Client: The target is an ABC transporter substrate-binding protein from Pseudomonadota: FSSAYAPFYLAVCGPAEAPIATLEDLKGKTISVTRGAIEDIELSKVAPEGVTIKRFEDNNSTIAAYLAGQVDLIASGNVVMVAISEKNPKRVPALKVKLKDSPVYVGVN

The starting nanobody, numbered sequentially, is: QVQLVESGGGLVQAEGSLRLSCLVSGDIEFFILMGWYRQAPGKQREFVARIFASGKTDYADSVRGRFTISKDNSKKTLYLQMGSLQPEDTAVYYCRLVWRSSYWGQGTQVTVSS

In silico complex, binder last:
Amino acid sequence: FSSAYAPFYLAVCGPAEAPIATLEDLKGKTISVTRGAIEDIELSKVAPEGVTIKRFEDNNSTIAAYLAGQVDLIASGNVVMVAISEKNPKRVPALKVKLKDSPVYVGVN
Amino acid sequence: QVQLVESGGGLVQAEGSLRLSCLVSGDIEFFILMGWYRQAPGKQREFVARIFASGKTDYADSVRGRFTISKDNSKKTLYLQMGSLQPEDTAVYYCRLVWRSSYWGQGTQVTVSS
């Protein structure tokens, strides 16, 4: 089936070498998210005090802010992380803090 | 924990071929990209080839047309088919996988004699 079949994760993602593993490690970081997306909702539930959430109106703006270094991190799904990485392999958004996981199968819906 | 183990290196004459393998073991359910890097003595580690989860590939200019990266998901193995090898391809070749961090293998020596 398509690559969109992969296990679905919503996560805060960032540079592979960033020392971020837990929600508490997000303190002081700026995170881009698309306004009203499931990532916005899930991050807002759990973000510790001291996190700056920057909301953008669409996915392209959210991604562009991350790639340009305007924000430290990006809230996204694992499939989108691949697309981001193809645009700039030097700023690959590795999965840092999982927000939610569930299987999502393209072609089943 | 994730482990990467390279194999297939060795001594080969110029214009020869080798196929490198990288076996991925451990609890890993997804990857963003996998790739091959190499480091010659006294030089910085350099990019060789990468493959994204989408299947898209990317190559360093120095190996484009001579090397082919591929993967076999059922065997959890990444490959590098190296053709038309030259002495300047002599290096330790490293496998890399990016998911939650960068994971690296131990490296396999490729030596190309003239």
């Amino acid at each position: 089936f398509s690559s969109a079949y992969a296990p679905f994760y919503l996560a805060v993602c960032g540079p592979a070498e960033a020392p971020i593993a837990t929600l508490e490690d997000l303190k002081g970081k700026t995170i881009s998210v698309t306004r009203g997306a499931i990532e916005d909702i899930e991050l807002s539930k759990v973000a510790p005090e001291g996190v700056t959430i920057k909301r953008f109106e669409d996915n392209n703006s959210t991604i562009a802010a991350y790639l340009a270094g305007q924000v430290d991190l990006i809230a996204s799904g694992n499939v989108v992380m691949v697309a981001i990485s193809e645009k700039n392999p030097k700023r690959v958004p590795a999965l840092k803090v999982k927000l939610k996981d569930s299987p999502v199968y393209v072609g089943v819906n | 924990q994730v482990q990467l183990v390279e194999s297939g290196g060795g001594l080969v004459q110029a214009e020869g071929s080798l196929r490198l393998s990288c076996l991925v073991s451990g609890d890993i359910e997804f990857f963003i990209l996998m790739g091959w890097y190499r480091q010659a003595p006294g030089k910085q580690r350099e990019f060789v080839a990468r493959i994204f989860a989408s299947g898209k590939t990317d190559y360093a200019d120095s190996v484009r047309g001579r090397f082919t990266i591929s993967k076999d998901n059922s065997k959890k193995t990444l490959y590098l088919q190296m053709g038309s090898l030259q002495p300047e391809d002599t290096a330790v070749y490293y496998c890399r996988l990016v998911w939650r961090s960068s994971y690296w293998g131990q490296g396999t020596q490729v030596t190309v004699s003239s």

Consultant: All structures and effects discussed here come from computation, with no experimental measurement.

Client: What happens with F30G, I32F and R100S in the nanobody?

Consultant: Computed binding goes down sharply, so the starting design remains the template. In it, binder F30 rests against target A6, N78 and V82, I32 against M81, V82 and V92, and R100 against L95. The mutant cannot be placed reliably. Glycine strips away a hydrophobic ring and phenylalanine may crowd its site, but their effects cannot be separated.

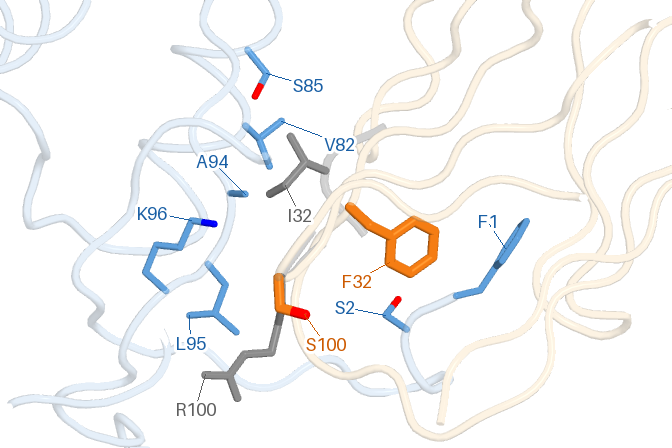
I32F and R100S near target V82, S85, L95 and K96, with old side chains gray, new ones orange and target residues blue. These views use one predicted model apiece and draw its polar contacts as dashes; the description keeps to bonds found in a majority of the models.

Client: What about D58F in CDR2?

Consultant: It underperforms in silico and is dropped. Neither side chain touches the target consistently, and binder L33 gains contact with target V92, so the contacts leave the decline unexplained.

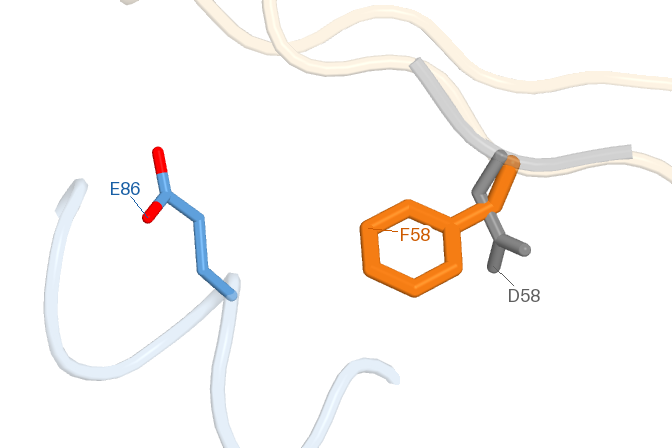
D58F with target E86.

Client: And F52Y, in the same loop?

Consultant: Computed binding is essentially unchanged, and the template keeps F52. Both rings lie against the target helix at S85 and E86, and the added hydroxyl finds no partner.

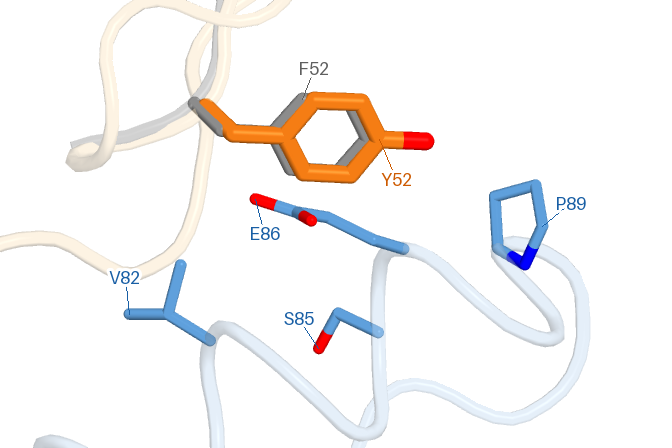
F52Y beside target V82, S85, E86 and P89.

Client: How do E29D and L33A in CDR1 fare?

Consultant: The pair is expected to enhance affinity and becomes the template. Binder E29 hydrogen-bonds to target Y9, whereas the shorter D29 only grazes P7 and Y9. Position 33 skims target V92 either way. Binder F30 and I32 now reach target L95, and R50 hydrogen-bonds to the backbone of target P89, while binder W99 loses packing against Y9, N78 and L95. The smaller side chains may let the nanobody settle differently, though neither can be credited alone.

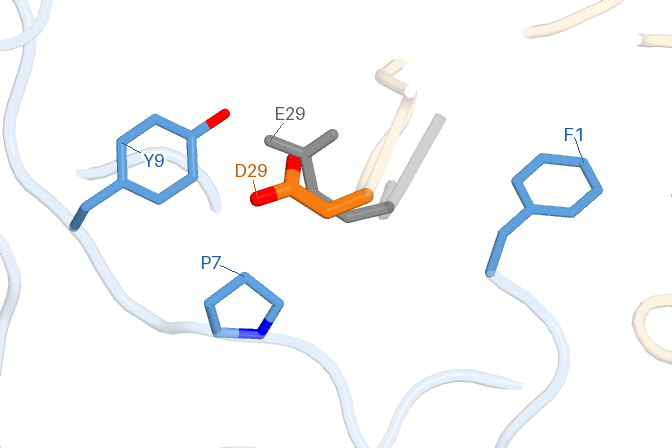
E29D near target F1, P7 and Y9.

Client: What do D58Y, W99Y and R100A do?

Consultant: This mutant underperforms badly in silico and is discarded. In the template's CDR3, W99 hydrogen-bonds to target Y9 and pairs backbones with L95, while R100 bonds to the backbones of target A21 and K96. Binder D58 just brushes target P89. No dependable complex emerges, perhaps because the CDR3 side-chain bonds are disrupted.

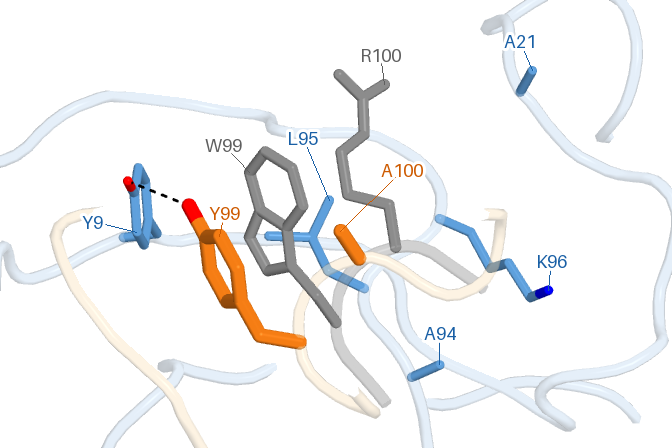
W99Y and R100A with target Y9, A21, L95 and K96.

Client: Take D29Q, S54R and D58S.

Consultant: They are expected to reduce affinity greatly, so the template stands. Binder S54 hydrogen-bonds to target E86, while both aspartates make only glancing contact. Arginine could in principle pair with E86, but may be too long here. With the mutant's placement uncertain, that is conjecture.

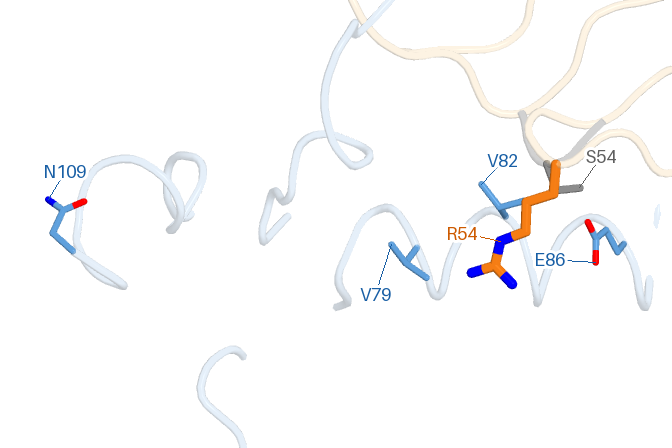
S54R near target V79, V82, E86 and N109.

Client: What comes of A53F, R100K and S101A?

Consultant: Computed binding goes up, and this mutant is the new template. Binder A53 touches target V82, and phenylalanine extends that contact to A6. Binder K100 gives up the arginine's hydrogen bonds, and position 101 stays at the margin. Covering more hydrophobic surface with F53 is the likeliest benefit, although it is never tested alone.

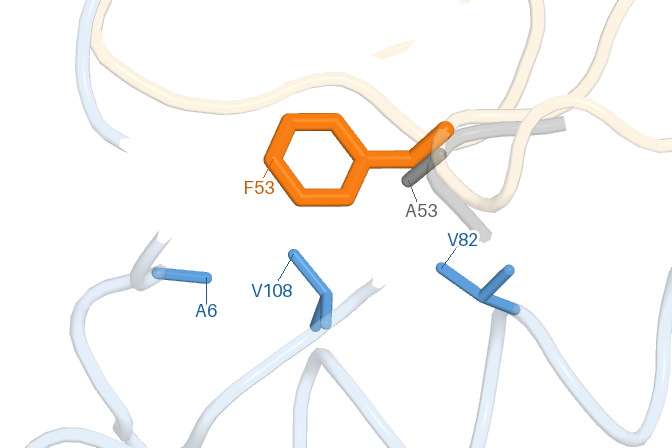
A53F with target A6, V82 and V108.

Client: How about A33K with D58M?

Consultant: Computed binding drops steeply, and both are set aside. In the template, binder A33 lightly touches target V92, and D58 does the same with P89. The mutant has no trustworthy binding mode, possibly because a long, charged lysine suits that nonpolar spot poorly.

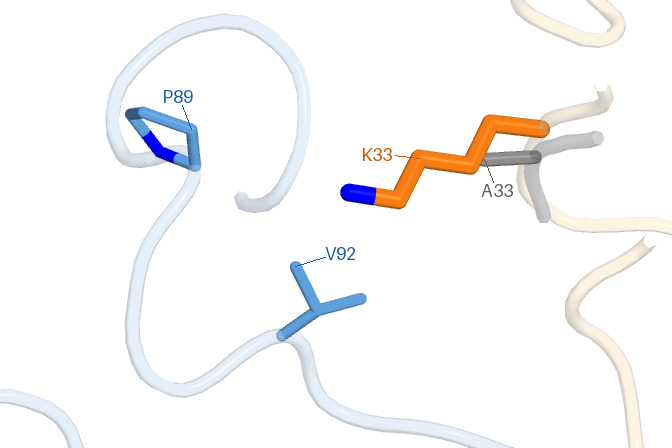
A33K near target P89 and V92.

Client: And D29A alone?

Consultant: It underperforms by a wide margin in silico, so D29 stays. Both side chains contact target P7. Binder I32 loses target V82, while framework N73 gains target S2. The aspartate may help shape CDR1, but these small shifts hardly account for so large a loss.

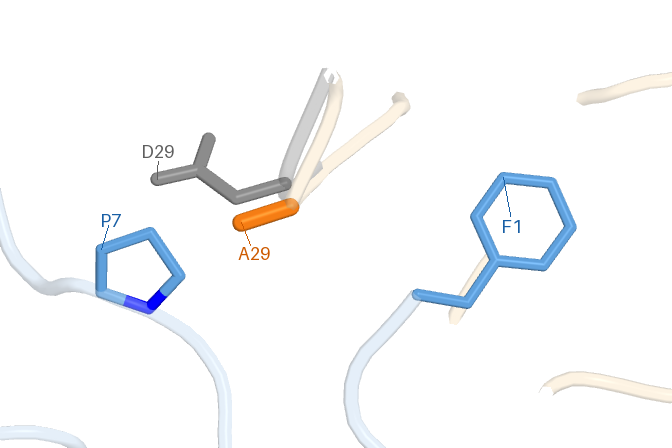
D29A beside target F1 and P7.

Client: What is the effect of F30G, F53Y and D58G?

Consultant: A large reduction in affinity is expected, and the template is kept. Binder F30 covers target A6, N78, V82 and L95, with F53 sharing A6 and V82. Removing one ring and making the other more polar plausibly undermines this cluster, though the mutant's position is unresolved and D58G may contribute.

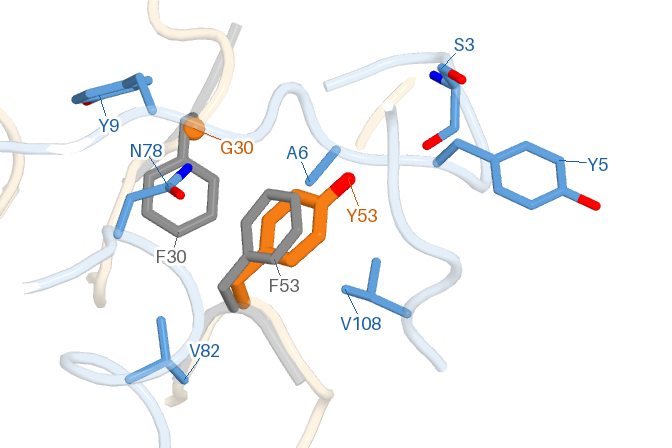
F30G and F53Y overlaid on the template's pose, near target A6, Y9, N78 and V82.

Client: What does R50W do in CDR2?

Consultant: It outperforms the template in silico and replaces it. Like arginine, tryptophan hydrogen-bonds to the backbone of target P89 and lies against P89 and V92. Binder D58 now settles against P89 too. The indole probably suits this nonpolar loop surface because it keeps a hydrogen-bond donor while offering a rigid, uncharged face.

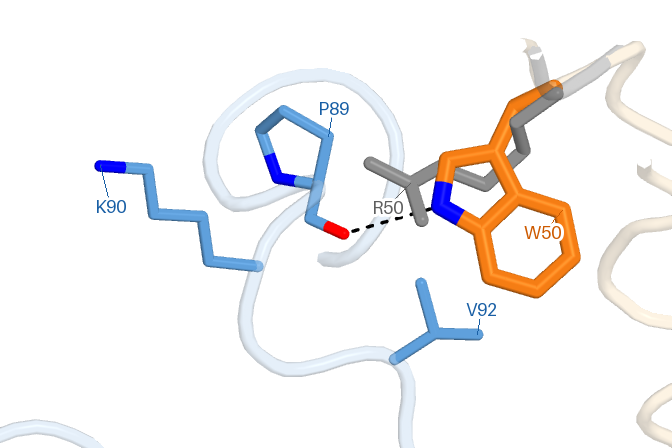
R50W with target P89, K90 and V92.

Client: And R96Y in CDR3?

Consultant: Computed binding falls a long way, so R96 is retained. It forms a salt bridge with target E17, which neutral tyrosine cannot reproduce, and the mutant yields no reliable complex. As a lone mutation, this suggests the charge pair matters.

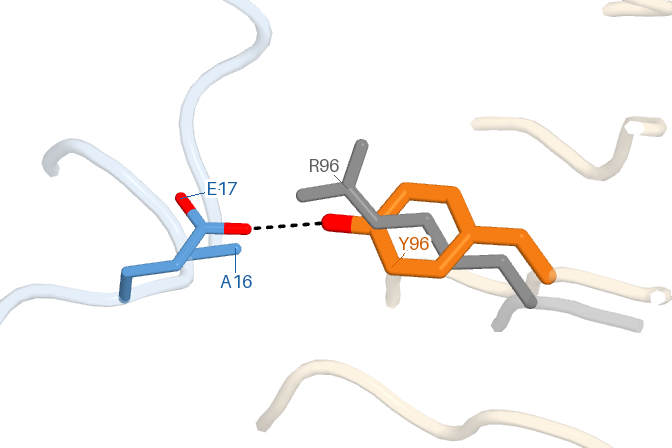
R96Y near target A16 and E17.

Client: Suppose R96Y comes with D29L and F31E.

Consultant: That also underperforms heavily in silico and is not kept. Binder D29 only skims target F1 and P7, and F31 skims V82. The mutant's placement is again uncertain. Losing the salt bridge to target E17 could suffice, so little can be concluded about the CDR1 mutations.

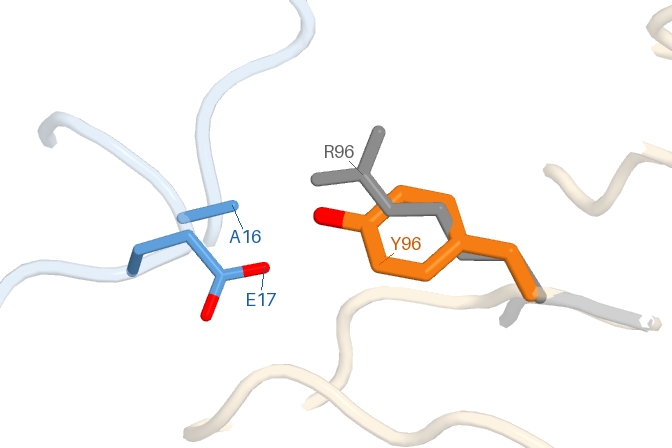
R96Y overlaid on the template's pose, with target A16 and E17.

Client: What about I32L, W50R and F53L?

Consultant: These are expected to reduce affinity substantially, leaving the template as it is. Binder L32 keeps target M81 and L95 and gains P93, but loses V82 and V92. R50 keeps its bond to target P89 but loses V92, which binder A33 picks up. L53 retains only target V108, releasing A6 and V82. Thinner coverage of the target's valines is a plausible cause, and undoing R50W probably contributes.

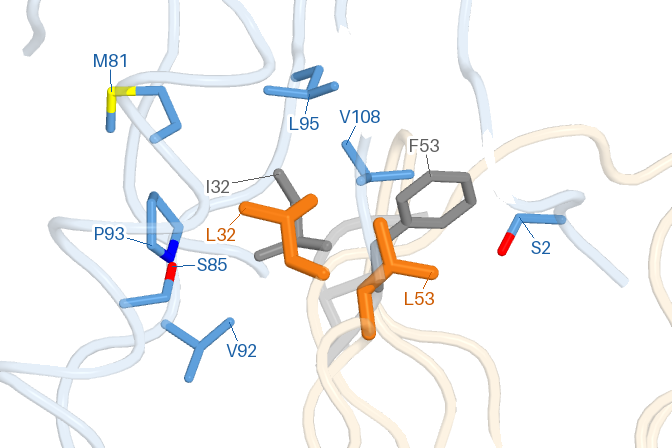
I32L and F53L with target M81, V92, P93, L95 and V108.

Client: How do F30N, K56R and W99F fare?

Consultant: Computed binding goes down markedly, and none is adopted. In the template, F30 spans target A6, P7, N78, V82 and L95, K56 lies against E86, and W99 pairs backbones with L95. The mutant finds no clear binding mode. Polar asparagine seems ill suited to F30's largely hydrophobic site, but the other mutations may share responsibility.

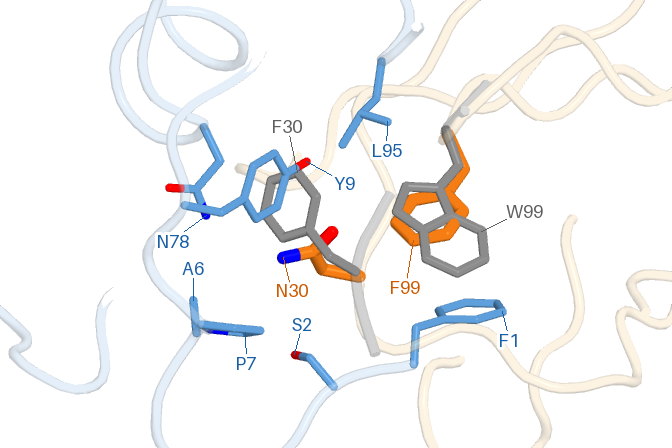
F30N and W99F near target A6, P7, Y9, N78 and L95.

Client: What does F52Y do on the present template?

Consultant: Here it underperforms severely in silico, so F52 remains. Tyrosine keeps target S85 and E86 and adds a hydrogen bond to the S85 backbone, but binder positions 50, 52 and 58 all lose target P89. The hydroxyl made no difference in the starting design, so its cost apparently depends on context, perhaps on the arrangement around W50.

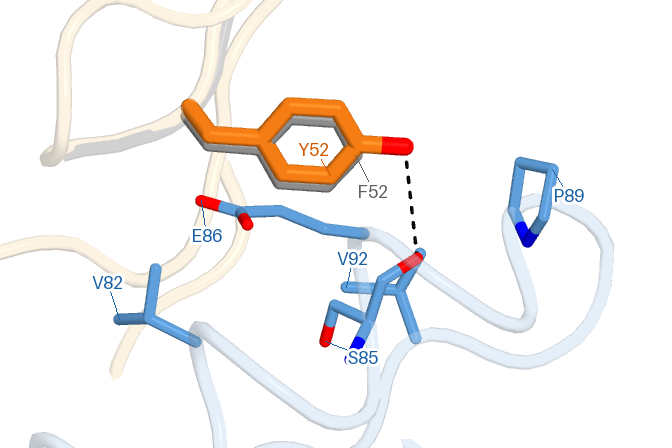
F52Y with target V82, S85, E86, P89 and V92.

Client: Which design is best overall?

Consultant: The template carrying E29D, L33A, R50W, A53F, R100K and S101A, which far outperforms the start in silico and has a confidently predicted interface: QVQLVESGGGLVQAEGSLRLSCLVSGDIDFFIAMGWYRQAPGKQREFVAWIFFSGKTDYADSVRGRFTISKDNSKKTLYLQMGSLQPEDTAVYYCRLVWKASYWGQGTQVTVSS

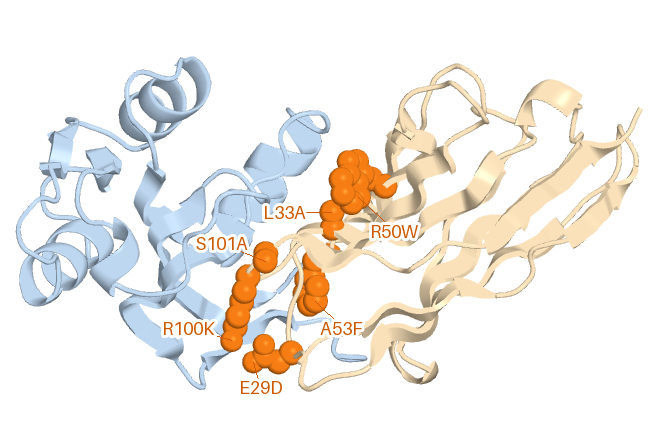
The whole final complex, with the target pale blue, the binder pale orange and side chains that differ from the start as orange spheres.

Client: What does this target want from a binder?

Consultant: The predictions favor hydrophobic coverage of target A6, M81, V82, V92 and L95, supplied by binder F30, I32 and F53. Around target P89, they favor tryptophan at binder position 50, combining packing with a hydrogen bond, and phenylalanine at 52. Polar contacts border this core: binder R96 forms a salt bridge with target E17, which S102 and W104 also hydrogen-bond, S54 bonds to target E86, and W99 pairs backbones with target L95.

On their own, the predictions disfavor D29A, D58F, R96Y and, in the W50 template, F52Y. With less certainty, since the evidence comes from combined mutations, they also argue against glycine or asparagine at binder position 30, lysine at 33 and arginine at 54.